Designing a nanobody against a Spo0A domain protein

The target, a sporulation initiation factor Spo0A domain protein from Thomasclavelia: MNREFSIVILPKDQMIEKNSRDKNIFIMKRLYEIFLSIGAPNHLNGFGYLVSAIKRSCSDIEILTEITKELYPSVAREYSTTSSRVEQSIRHIIKVIWSNGNLVELEKMFGYRAKHRPCNSEFISMVTDRLLSEYKIYNE

The starting nanobody: QLQLVESGGGLVQAGGSLRLSCTASGSTDFMGWFRQGPGKEREFVAVIVVEIGFTYYVDSVKGRFTISRDNAKNTLYLQMNSLKSEDTAVYYCAAFSLSDPAKTYWGKGTRVTVSS

Backbone model:
């Protein structure tokens, strides 16, 4: 728990950059912590693809309405691979999480939505919603 | 415009050690390492957020690799000990951009070859 709070007055452009960096650091740290707690197998190719997909969704939630046309191609370009491999690798890692992961933590974090293995878009949306909600509380 | 320059790769015998370096051209607080082995896709290795001491590693390198950062030099390190042939790969430094936080910046990579 932070016991020290300071208001730093910055030029407007530096304040915007600082807030965006602080949000991105929080999101990324929490994403890795969530994946550790649910037992996401970090040796699979889909691990990095999922991290990238969720990071992008947290920055632009509307990309989830264009998952095949926008999200997968963006991740594929980042990793010099194909959209098909991104989709397949993400589907595979989600399957492993629900087969060999920490089902107690999944249920704790996502409730009844964790009862059945989600499809790619459902999983990405669930984690994105969780991260954005946690950030909102953290930033209050 | 963030530029990342890796160095320290080379040929090393199994069981040996190497230290990789990555110098960033601007301020960064979230950085990591990925690698791409022969015939494989790029895979995660390690990540650090230096300000808060958060680190996270792929399971296959835990206890052998250590990620660290020198804030004064704006340089990321990967100390690789007890190297194995499966560690043979091109290692890429990664960081996020302050102006586009969804984008990951990549270095050009440094080659590590572990001989038996």
């Amino acid at each position: 728990m932070n016991r020290e709070f300071s208001i730093v007055i910055l030029p407007k452009d530096q304040m915007i950059e600082k807030n965006s960096r602080d949000k991105n650091i929080f999101i990324m740290k929490r994403l890795y912590e969530i994946f550790l707690s649910i037992g996401a197998p970090n040796h699979l190719n889909g691990f990095g693809y999922l991290v990238s997909a969720i990071k992008r969704s947290c920055s632009d939630i509307e990309i989830l309405t264009e998952i095949t046309k926008e999200l997968y191609p963006s991740v594929a370009r980042e990793y010099s691979t194909t959209s098909s491999r991104v989709e397949q690798s993400i589907r595979h890692i989600i399957k492993v999480i629900w087969s060999n992961g920490n089902l107690v933590e999944l249920e704790k974090m996502f409730g009844y939505r964790a009862k059945h293995r989600p499809c790619n878009s459902e999983f990405i949306s669930m984690v994105t919603d969780r991260l954005l909600s946690e950030y909102k509380i953290y930033n209050e | 415009q963030l530029q990342l320059v890796e160095s320290g790769g080379g040929l090393v015998q199994a069981g040996g050690s190497l230290r990789l370096s990555c110098t960033a051209s601007g301020s960064t607080d979230f950085m990591g390492w990925f690698r791409q082995g022969p015939g494989k896709e790029r895979e995660f290795v390690a990540v650090i957020v230096v300000e808060i001491g958060f680190t996270y590693y792929v399971d296959s390198v835990k206890g052998r690799f250590t990620i660290s950062r020198d804030n004064a030099k704006n340089t990321l390190y990967l100390q690789m000990n007890s190297l194995k042939s499966e560690d043979t790969a091109v290692y890429y430094c990664a960081a996020f951009s302050l102006s586009d936080p969804a984008k990951t910046y990549w270095g050009k990579g440094t080659r590590v070859t572990v001989s038996s």

Numbering is sequential along each chain and follows no antibody scheme. Every structure and every verdict on binding here comes from computation, not experiment.

The site is mostly helical. At the start, binder Phe30, Phe44, Val47, Phe54 and Tyr56 gather around the target's Tyr32, while binder Phe34 and Trp106 lie against its Tyr79. Salt bridges join binder Asp29 to target Arg21 and binder Glu41 to target Arg85. Each mutant is made from, and compared with, the parent sequence, meaning the best design so far.

1. Q: How does the Y56H, F96L mutant fare against the parent sequence? A: It is predicted to fare worse. Binder Tyr56, just past CDR2, touches target Tyr32, Leu36 and Phe47 and hydrogen-bonds to Asn42. Binder Phe96, in CDR3, rests on target Asn24. Both replacements are smaller and may cover less surface, but the mutant has no reliable modelled placement, and neither edit can be blamed alone. Both are dropped.

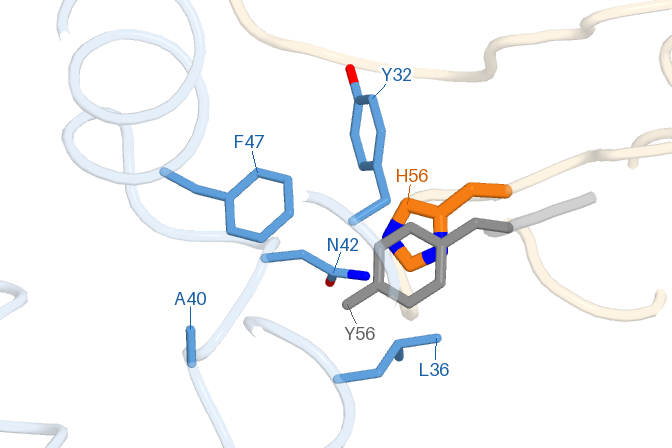
Y56H near target Tyr32, Leu36, Asn42 and Phe47, with the old side chain gray, the new one orange and target residues blue. These views use one predicted model apiece and draw its polar contacts as dashes; the description keeps to bonds found in a majority of the models.

2. Q: Does V47Y compromise binding relative to the parent sequence? A: Yes, predicted binding suffers badly. Binder Val47, on the strand leading into CDR2, sits against target Tyr32. With tyrosine there, no trustworthy arrangement of the complex emerges. A large ring probably cannot fit among the binder's other aromatic side chains at this spot.

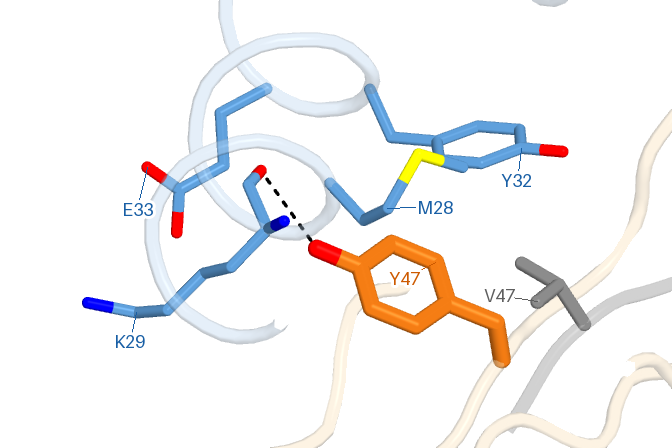
V47Y with target Met28, Lys29, Tyr32 and Glu33.

3. Q: Should L98F be avoided? A: Not necessarily; it is predicted to be neutral. Binder Leu98, in CDR3, leans on target Arg21. Phenylalanine keeps that contact and also reaches target Glu17, so the ring seems to have room, but the added contact brings no clear benefit. The parent sequence stays as it is.

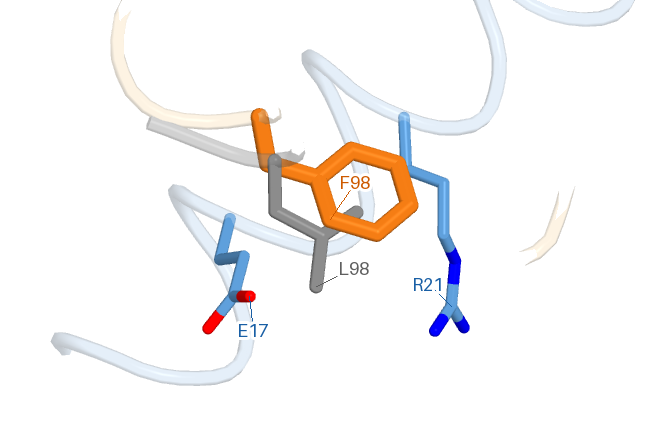
L98F with target Glu17 and Arg21.

4. Q: Is the V47R mutant better, worse or tied? A: Far worse, by prediction. The compact valine against target Tyr32 gives way to a long, charged side chain, and the binder can no longer be placed with confidence. Crowding is again plausible, perhaps with the added cost of burying a charge.

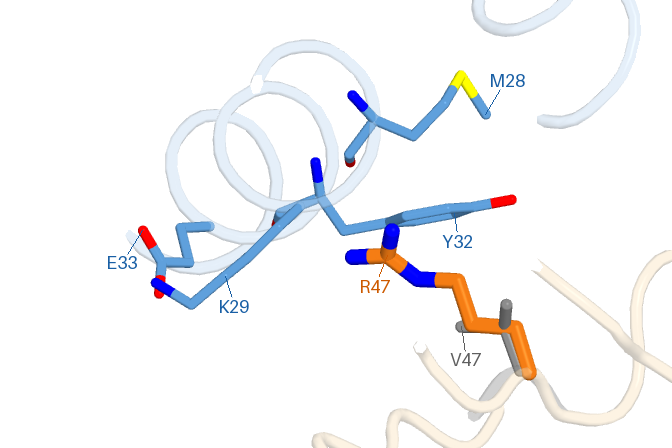
V47R, laid onto the parent's pose, with target Met28, Lys29, Tyr32 and Glu33.

5. Q: How does the S27Q mutant fare against the target? A: It is predicted to fare better. Neither serine nor the longer glutamine at this CDR1 position holds a lasting contact with the target. Elsewhere, binder Ile52 and Leu98 gain contact with target Ile25, while binder Glu41 loses a hydrogen bond to target Tyr49. The loops may settle differently, but no direct contact explains the gain. S27Q joins the parent sequence.

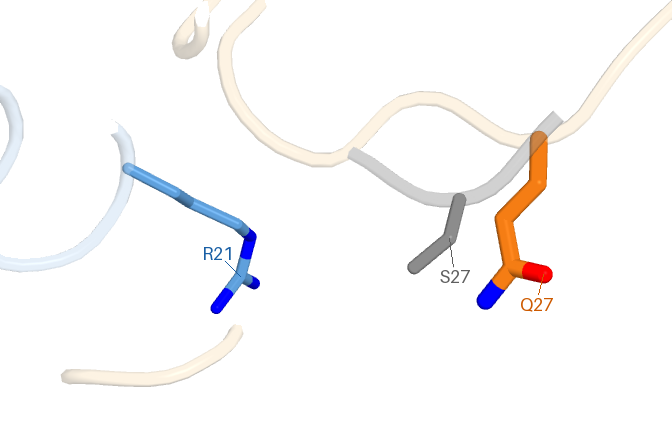
S27Q with target Arg21.

6. Q: Does Y56V compromise binding? A: No, it is expected to roughly match the parent sequence. Valine still touches target Tyr32 and Leu36 but gives up Phe47 and the hydrogen bond to Asn42. Binder Asp59 also loses a hydrogen bond to target Asn42, while binder Phe44 comes into contact with that residue. Tyrosine's hydrogen bond thus appears dispensable, but the edit is not kept.

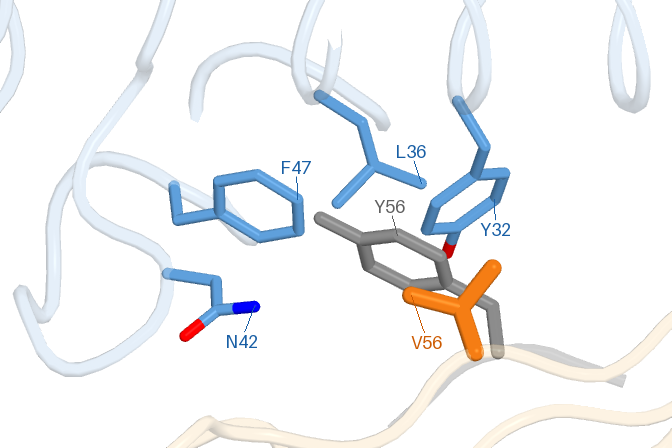
Y56V with target Tyr32, Leu36, Asn42 and Phe47.

7. Q: Should A102V be avoided? A: No, it boosts predicted binding. Binder Ala102, in CDR3, only grazes target Arg56, whereas valine rests against it. Arginine has a nonpolar stalk beneath its charged tip, and valine's two extra methyl groups plausibly fill a gap beside it. A102V is carried forward with S27Q.

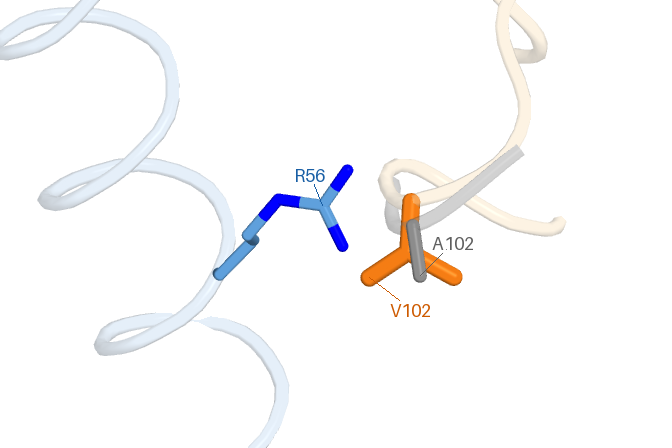
A102V with target Arg56.

8. Q: Which tag suits T104V: better, worse or tie? A: Worse, by a wide computed margin. Binder Thr104, late in CDR3, touches target Glu78 and hydrogen-bonds to it. Valine has nearly the same shape but a methyl in place of the hydroxyl, and the mutant finds no convincing docked position. The likely lesson is that this carboxylate needs a polar partner.

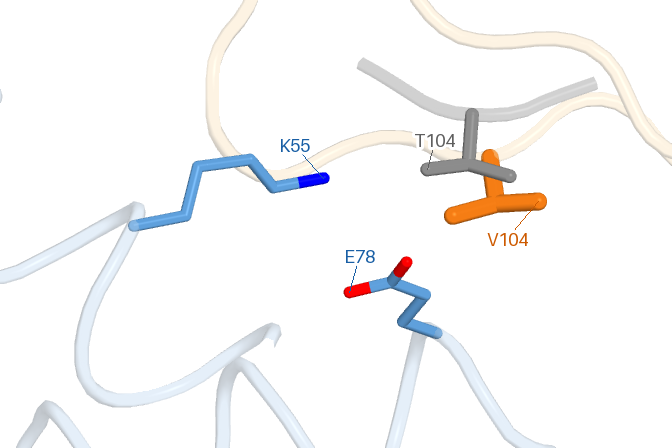
T104V, laid onto the parent's pose, with target Lys55 and Glu78.

9. Q: Briefly, how does V47M compare with the parent sequence? A: It is predicted to fare much worse. Methionine still touches target Tyr32, as valine does, but binder Leu98 loses contact with target Asn24. Being nonpolar is apparently not enough here; the longer side chain may nudge the binder out of its seat.

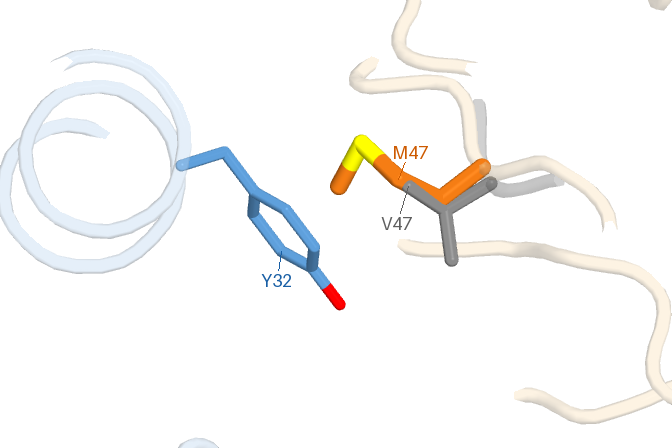
V47M with target Tyr32.

10. Q: Does I52G compromise binding? A: Yes, severely in the model. Binder Ile52, in CDR2, lies across target Ile25 and Lys29, a helical turn apart, while glycine only brushes Lys29. Binder Val49 picks up target Ile25, but binder Pro101 loses its contact and backbone hydrogen bond with target Lys55. Removing the side chain probably costs nonpolar cover and loosens the loop.

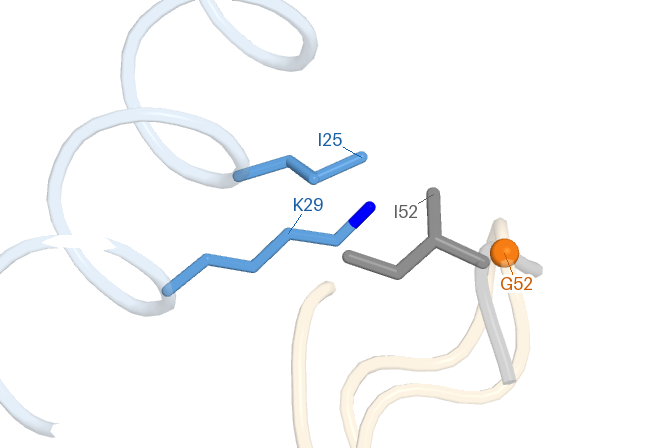
I52G with target Ile25 and Lys29.

11. Q: Should the pair F54Y and S99G be avoided? A: Yes, predicted binding drops sharply. Binder Phe54, in CDR2, lies against target Lys29 and Tyr32. Binder Ser99, in CDR3, touches target Glu17 and makes a backbone hydrogen bond to target Ser20. The mutant's placement is too uncertain to read new contacts. An added hydroxyl on the ring or a more flexible CDR3 could each be responsible.

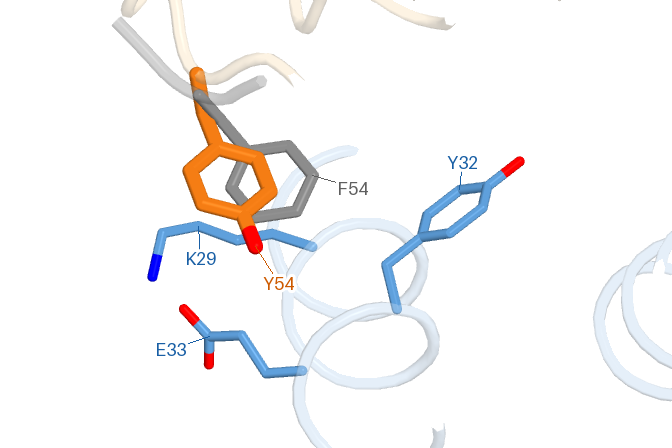
F54Y with target Lys29, Tyr32 and Glu33.

12. Q: Better, worse or tie for F54E? A: Predicted to be far worse. Glutamate might seem a partner for target Lys29, but it removes the ring that covers that lysine and Tyr32, and it brings a negative charge near target Glu33. No dependable complex is modelled, so both lost packing and repulsion remain inferences.

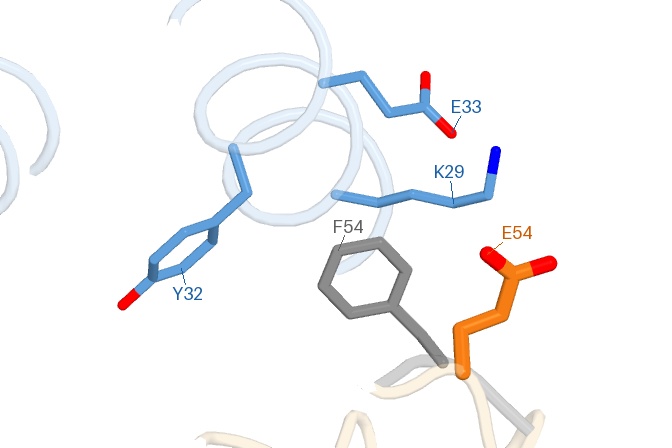
F54E with target Lys29, Tyr32 and Glu33.

13. Q: How does the V47L mutant fare? A: Much worse, the prediction says. Leucine keeps valine's contact with target Tyr32, yet binder Leu98 loses target Asn24, and binder Pro101 loses its contact and backbone hydrogen bond with target Lys55. Tyrosine, arginine, methionine and leucine are all larger than valine, which suggests a space too tight for even one more carbon.

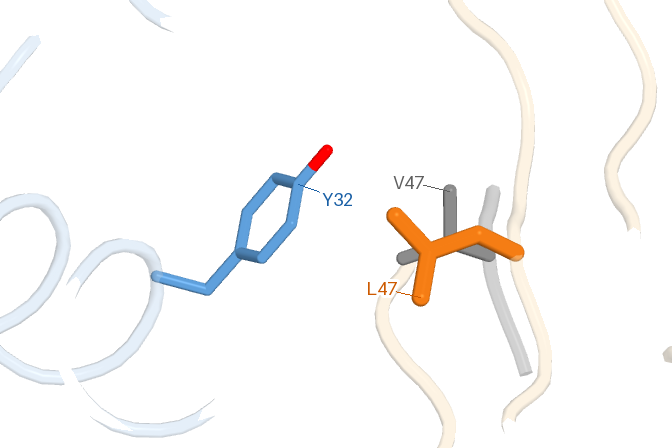
V47L with target Tyr32.

14. Q: Does Y56I compromise binding relative to the parent sequence? A: Yes, the predicted loss is large. Like valine, isoleucine keeps target Tyr32 and Leu36 and gives up Phe47 and Asn42. Binder Phe44 again gains target Asn42 as binder Asp59 loses its hydrogen bond there, and binder Glu41 gains contact with target Arg85. This time, however, binder Leu98 loses target Asn24, and binder Pro101 its backbone hydrogen bond to target Lys55. CDR3 may be displaced, but the local contacts do not explain why isoleucine differs so much from valine.

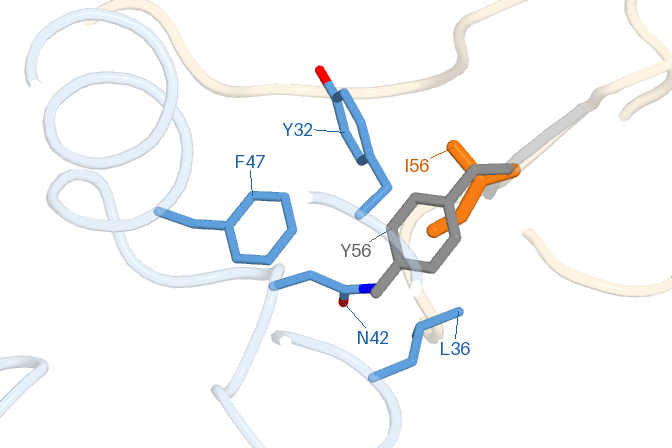
Y56I with target Tyr32, Leu36, Asn42 and Phe47.

15. Q: Should F30I be avoided? A: Yes, modelled binding falls steeply. At this CDR1 position both side chains touch target Met28. With isoleucine, though, binder Ile52 loses target Ile25 and binder Leu98 loses target Asn24. The broad ring may support the neighbouring loops in a way that a smaller side chain cannot.

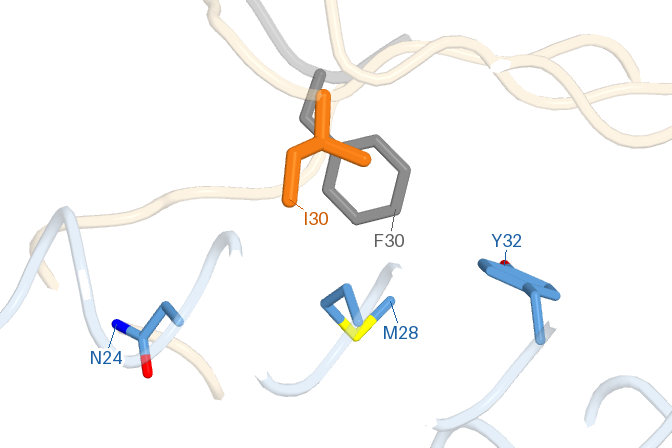
F30I with target Asn24, Met28 and Tyr32.

16. Q: Is the Y56F, L98F mutant better, worse or tied? A: Better, by prediction. Binder Phe56 keeps target Tyr32, Leu36 and Phe47, without the hydrogen bond to Asn42. Binder Phe98 keeps target Arg21, Asn24 and Ile25 and adds Met28, though a backbone hydrogen bond to Asn24 goes. Binder Phe44, Glu51 and Phe96 gain target Asn42, Ile25 and Met28 respectively, while binder Tyr57 loses a backbone hydrogen bond to target Asn42 and binder Pro101 stops pressing on target Lys55. Broader nonpolar contact seems to outweigh the losses. L98F alone is neutral in an earlier parent, but neither edit is isolated in this one. Both are kept.

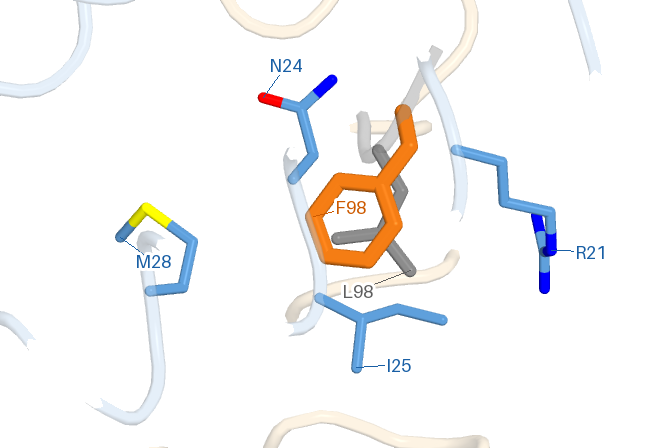
L98F with target Arg21, Asn24, Ile25 and Met28.

17. Q: How does the D29I, S99G mutant fare against the parent sequence? A: It is predicted to fare far worse. In CDR1, binder Asp29's salt bridge to target Arg21 gives way to isoleucine's contacts with Arg21 and Ile25. Glycine at binder position 99 loses serine's faint touch on target Glu17. Binder Phe30 trades target Tyr32 for Asn24 and Ile25, while binder Phe44 and Phe98 lose target Asn42 and Arg21 respectively. The missing charge pair is a plausible cause, but S99G may contribute.

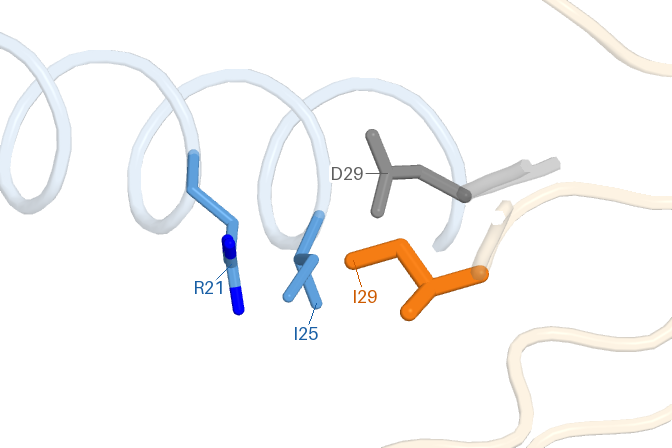
D29I with target Arg21 and Ile25.

18. Q: Do D29W and F30A together compromise binding? A: Yes, computed binding is much weaker. Binder Trp29 reaches target Asn24 and Met28 but forfeits the salt bridge to Arg21. Binder Ala30 scarcely reaches target Met28, where phenylalanine covers both Met28 and Tyr32. Binder Val49 gains target Met28, but binder Phe98 loses target Asn24 and Ile25, and binder Phe44 loses target Asn42. Moving the aromatic bulk one position along apparently cannot replace what is removed, though the edits' shares are unknown. Neither is kept.

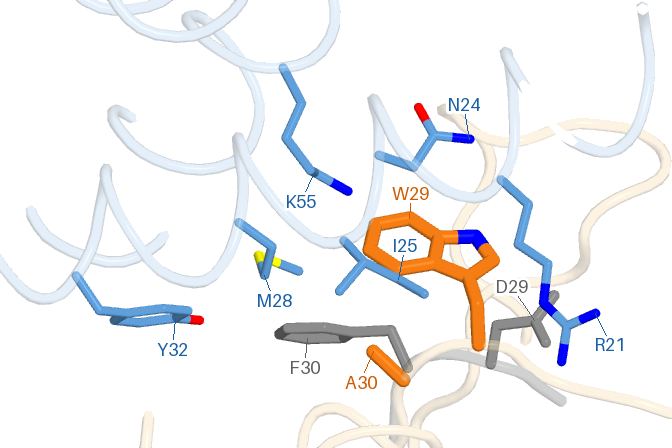
D29W and F30A with target Arg21, Asn24, Ile25, Met28, Tyr32 and Lys55.

The best design overall carries S27Q, Y56F, L98F and A102V: QLQLVESGGGLVQAGGSLRLSCTASGQTDFMGWFRQGPGKEREFVAVIVVEIGFTFYVDSVKGRFTISRDNAKNTLYLQMNSLKSEDTAVYYCAAFSFSDPVKTYWGKGTRVTVSS

It is predicted to bind far better than the starting nanobody, and its interface is modelled with confidence.

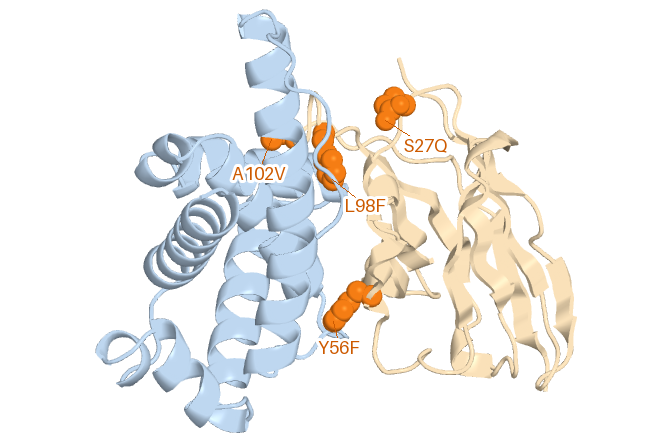
The whole final complex, with the target pale blue, the binder pale orange and the side chains that differ from the start as orange spheres.

What does this target want from a binder? The predictions favor a closely fitted, largely aromatic cover over target Ile25, Met28, Lys29, Tyr32, Leu36 and Phe47. Binder Phe30, Phe44, Ile52, Phe54, Phe56 and Phe98 supply it, with a compact valine at position 47. Binder position 56 does not need a hydroxyl, and phenylalanine there is favored in combination with Phe98.

Around that cover, the favored design has polar partners: binder Asp29 and Glu51 for target Arg21, binder Glu41 for target Arg85, and the hydroxyl of binder Thr104 for target Glu78. Binder Val102 suits target Arg56 better than alanine does, and binder Gln27 helps without a steady contact of its own.

The predictions argue against enlarging binder Val47, removing the side chain of Ile52, putting glutamate at 54, placing isoleucine at 30 or 56, or taking the hydroxyl from Thr104. Replacing binder Asp29 and introducing Gly99 are also disfavored, though that evidence comes only from paired edits.